Client: My target is a MarR family winged helix-turn-helix transcriptional regulator from Alkalicoccobacillus plakortidis. Where does my nanobody sit on it?

Target: MRNFNSDLSYMIQQINHSMEQMINERLESEGVSTSQARVLYHLYTTEGSNQREIQTSLSIKSSSLTKLIDILEKKQLVIRKESPNDSRVKLIFLTEKGKEKEKRLWQLREETETFLSQSLTPEQKDKLIEYLATIKGTLN

Starting nanobody: QVQLQESGGGLVQAGGSLRLSCAVSGIAVSLVLVYWYRQAPGKQRELVAIIARNGRIAYADSAKGRFTISRDNTKNTVYLQMDNLKPEDTAVYYCNAYYRRTNYWGQGTQVTVSS

Consultant: It covers a patch of helices, strands and loops, where charged target residues such as E47, K99 and E102 lie alongside nonpolar P84 and F93. All structures and outcomes here are computed predictions, not laboratory measurements. Numbering runs sequentially along each chain rather than by an antibody scheme. Each variant is compared with the parent sequence, the best design so far.

Client: In the nanobody's CDR2, I57 rests against target P84. What does I57->T do?

Consultant: Computed binding goes down, and the variant has no reliable pose. Threonine is smaller and more polar, so it probably covers the proline ring less well.

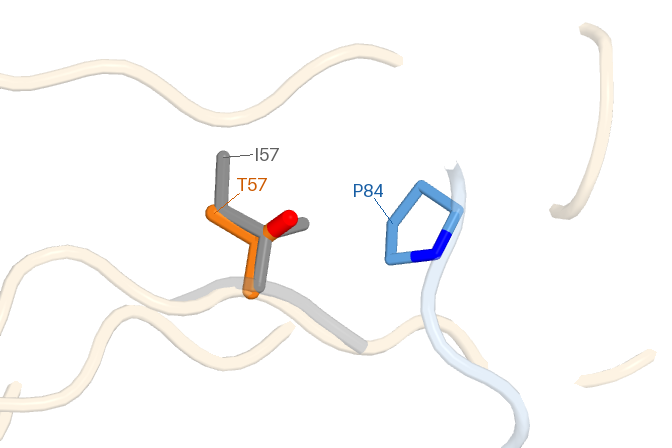
I57->T near target P84, with the old side chain gray, the new one orange and target residues blue. The close-ups each come from a single predicted structure, whose polar contacts are dashed; the text follows the consensus of the predictions, so the two can differ.

Client: Y98 in CDR3 lies against target K99 and E102, hydrogen bonding to E102 and the K99 backbone. How about Y98->R?

Consultant: Predicted affinity is about unchanged, so the parent sequence stays. Arginine touches target Y44 and K99, hydrogen bonds to the Y44 backbone and forms a salt bridge with E102. Binder Y35 gains contacts with target E47 and K99, but binder R53 loses its bridge to E47, and binder R101 switches its bridge from E102 to E110. The gains and losses may cancel.

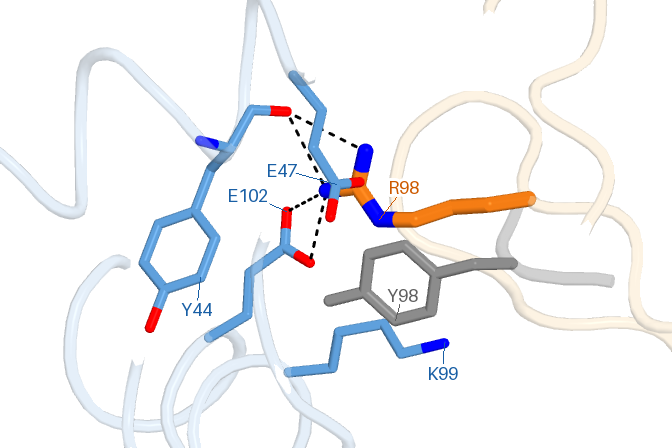
Y98->R with target Y44, E47, K99 and E102.

Client: R53 in CDR2 makes that salt bridge to target E47. What happens with R53->Y?

Consultant: This variant is predicted to bind worse. Its placement is uncertain, but a neutral ring cannot replace the charge pairing, which may explain the drop.

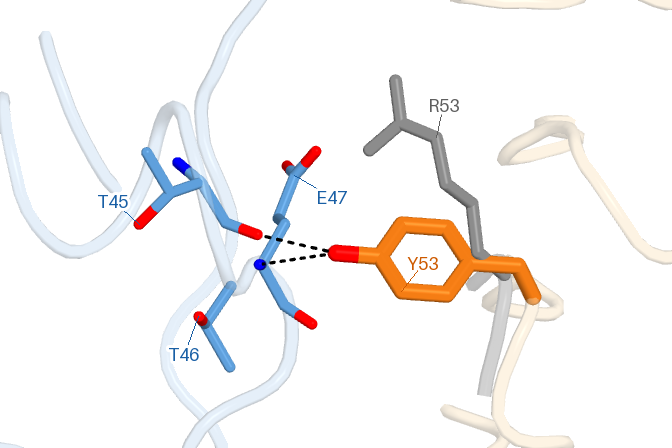
R53->Y beside target T45, T46 and E47.

Client: And I50->P, where the CDR2 isoleucine leans on target F93?

Consultant: Predicted affinity falls, with no dependable pose. Proline likely gives up hydrophobic contact and, lacking a backbone NH, may disturb the nanobody's strand.

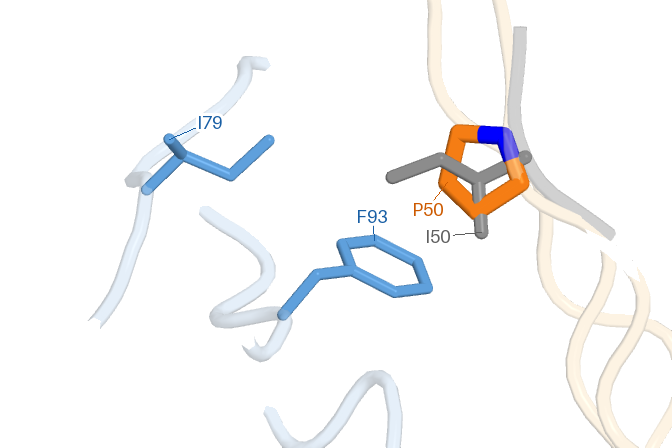
I50->P with target I79 and F93.

Client: What if R53->S replaces the arginine paired with target E47?

Consultant: Computed binding goes down. No clear arrangement emerges; short, uncharged serine is presumably a poor substitute for arginine's reach and charge.

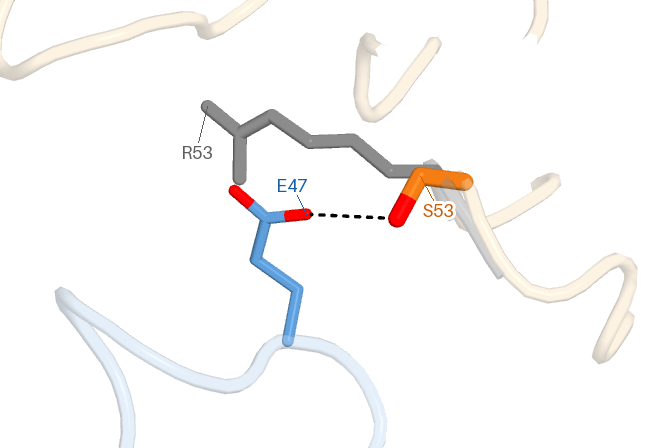
R53->S near target E47.

Client: Y59 in CDR2 sits against target P84. How does Y59->G fare?

Consultant: It is predicted to bind worse, and its contacts are uncertain. Glycine removes the ring and loosens the backbone, either of which could matter.

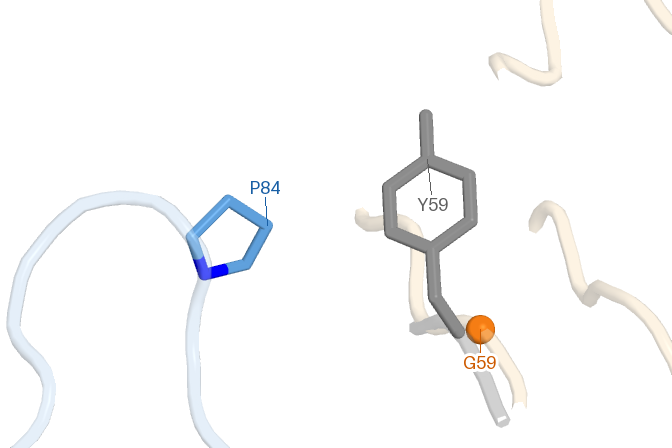
Y59->G beside target P84.

Client: Does R53->N, an amide in place of the bridge to target E47, change anything?

Consultant: Predicted affinity falls, without a trustworthy pose. Asparagine can hydrogen bond, but polarity alone seems insufficient here in this parent sequence.

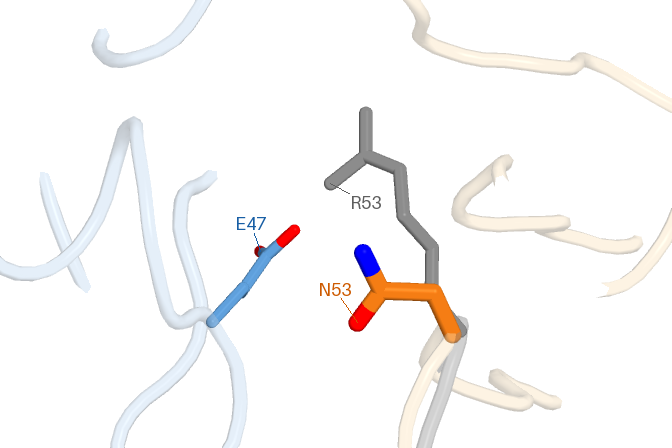
R53->N with target E47.

Client: Y35 in CDR1 hydrogen bonds to the backbone of target L94. What about Y35->D?

Consultant: Computed binding goes down, and the nanobody cannot be placed reliably. Aspartate is probably too short to reach that backbone, and it brings negative charge toward an area rich in glutamates.

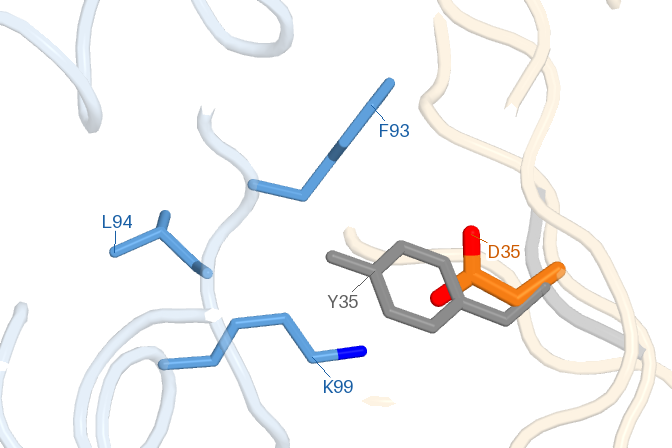
Y35->D laid onto the parent sequence's pose, with target F93, L94 and K99.

Client: How does R53->P do, at the position bridging to target E47?

Consultant: It is predicted to bind worse, so the starting design remains the parent sequence. The pose is unclear, but proline removes the charge and may also distort CDR2.

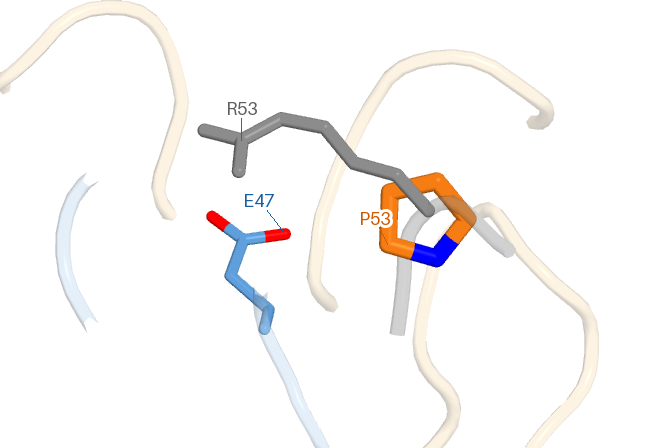
R53->P near target E47.

Client: L33 in CDR1 presses against target E47. What comes of L33->S?

Consultant: Predicted affinity rises sharply, and this becomes the parent sequence. Serine hydrogen bonds to E47, while binder Y35 gains a hydrogen bond to E47 and settles against it and target K99. Binder R53 loses its salt bridge, and binder N103 its hydrogen bond to K99. A small hydroxyl likely suits the carboxylate better than a greasy leucine and leaves room for Y35 to engage it.

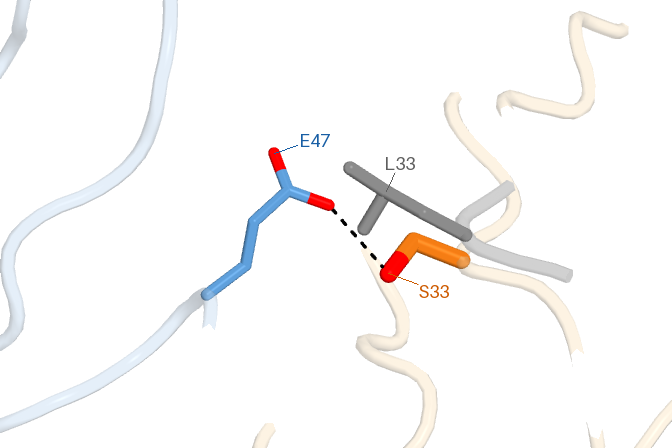
L33->S beside target E47.

Client: Binder R53 now only grazes target T45. What does R53->G do?

Consultant: Computed binding holds about level, and the mutation is not kept. Glycine makes no lasting contact. The arginine seems dispensable once binder S33 and Y35 engage target E47, though glycine is untested in the starting design.

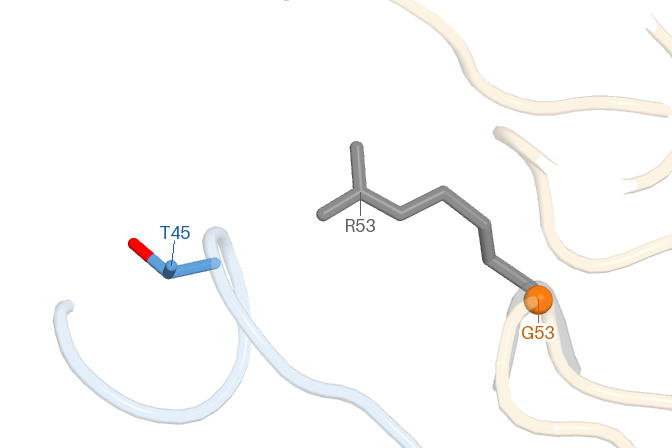
R53->G near target T45.

Client: And S33->H, replacing the serine hydrogen bonded to target E47?

Consultant: Predicted affinity falls steeply, leaving no credible pose. Histidine, like leucine, may be too bulky beside that glutamate.

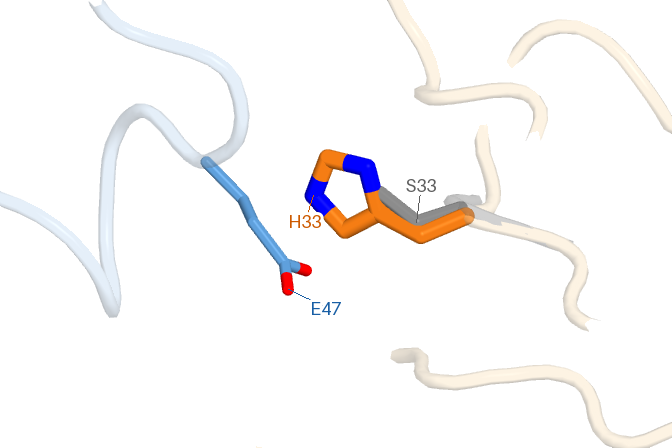
S33->H with target E47.

Client: Binder Y59 still rests on target P84. How about Y59->H?

Consultant: That variant is predicted to bind worse. Histidine loses the P84 contact and merely brushes target K81. Together with the glycine result, this suggests the proline is best covered by a larger, more hydrophobic ring.

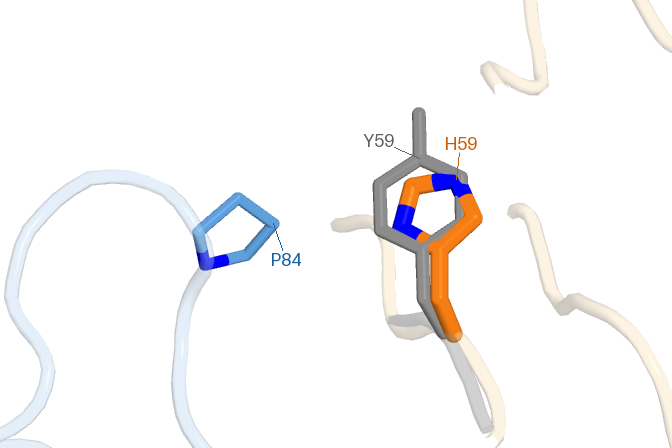
Y59->H beside target P84.

Client: What about Y98->E, where tyrosine contacts target K99 and E102?

Consultant: Computed binding goes down a long way. There is no reliable pose to inspect, but repulsion from target E47 and E102 is a plausible cause.

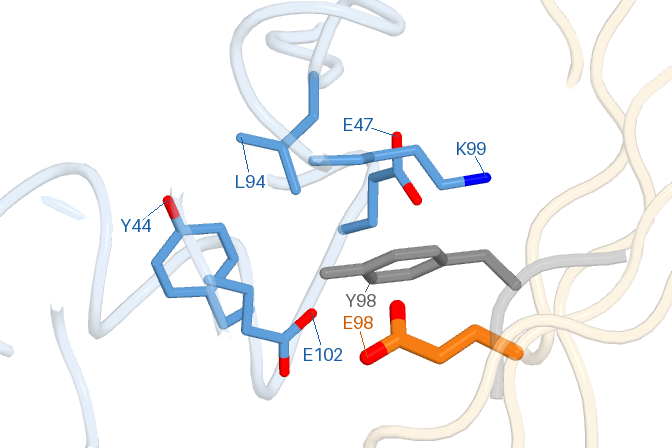
Y98->E among target Y44, E47, L94, K99 and E102.

Client: With S33 in place, that tyrosine still hydrogen bonds to target E102 and the K99 backbone. What does Y98->R do here?

Consultant: It is predicted to bind far better and is carried forward. Arginine forms salt bridges with both target E47 and E102, hydrogen bonds to the Y44 backbone, and lies against Y44, L94 and K99. Binder Y37 gains a hydrogen bond to target K99 and binder N103 leans on that lysine, while binder N54 loses a hydrogen bond to the target E47 backbone. The same mutation makes little difference alongside L33, so the smaller serine probably opens arginine's way to E47.

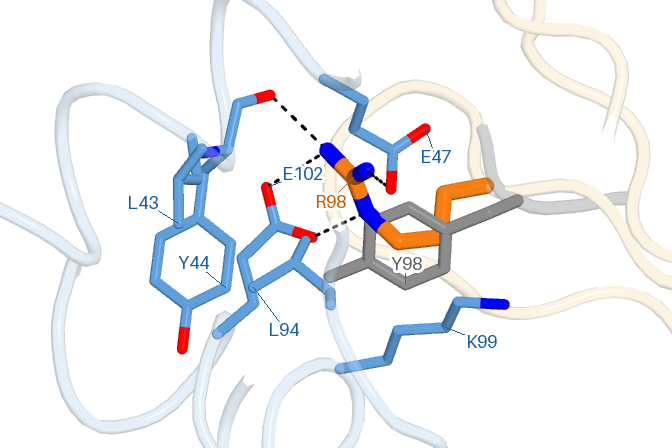
Y98->R among target L43, Y44, E47, L94, K99 and E102.

Client: A58 in CDR2 nestles against target K81 and F93. What is the effect of A58->I?

Consultant: Predicted affinity falls heavily, so alanine stays. The pose is uncertain, but a branched side chain likely overfills this snug spot.

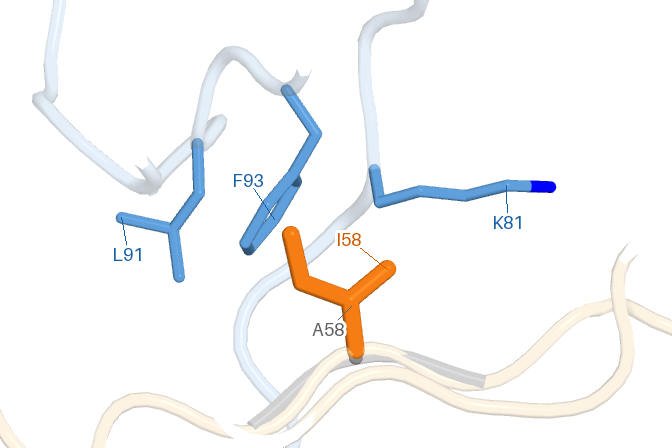
A58->I laid onto the parent sequence's pose, with target K81, L91 and F93.

Client: Which design comes out best overall?

Consultant: L33->S/Y98->R, which is predicted to bind far better than the start and has a confidently modelled interface.

Final nanobody: QVQLQESGGGLVQAGGSLRLSCAVSGIAVSLVSVYWYRQAPGKQRELVAIIARNGRIAYADSAKGRFTISRDNTKNTVYLQMDNLKPEDTAVYYCNARYRRTNYWGQGTQVTVSS

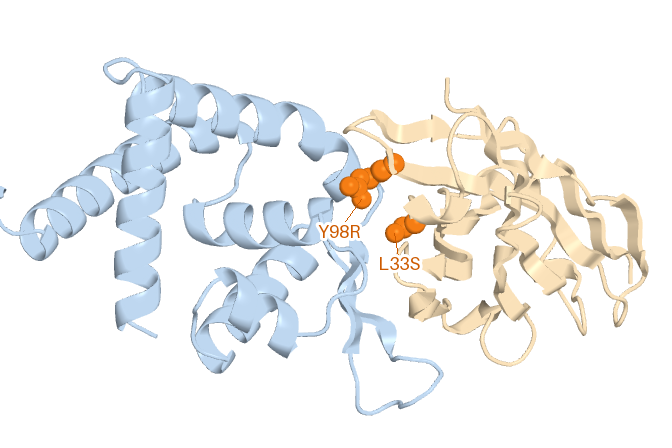
The whole final complex, target pale blue and binder pale orange, with the side chains from L33->S/Y98->R as orange spheres.

Client: So what does this target want from a binder?

Consultant: The predictions favor a polar network around target E47: a small hydrogen bond donor at binder position 33, tyrosine at 35, and arginine at 98 reaching both E47 and target E102. That arginine pays off with serine at 33, but not with leucine.

They also favor close nonpolar contact from CDR2, with I50 and a small A58 on target F93, and I57 and Y59 on target P84. Salt bridges from binder R45, R56 and K64 to target E96, E53 and E82, respectively, appear in both the starting and final designs, though no variant tests them.

The predictions argue against acidic residues at binder positions 35 and 98, bulk at 33 and 58, proline at 50, and smaller or more polar side chains at 57 and 59. They favor keeping R53 as long as it supplies the bridge to target E47.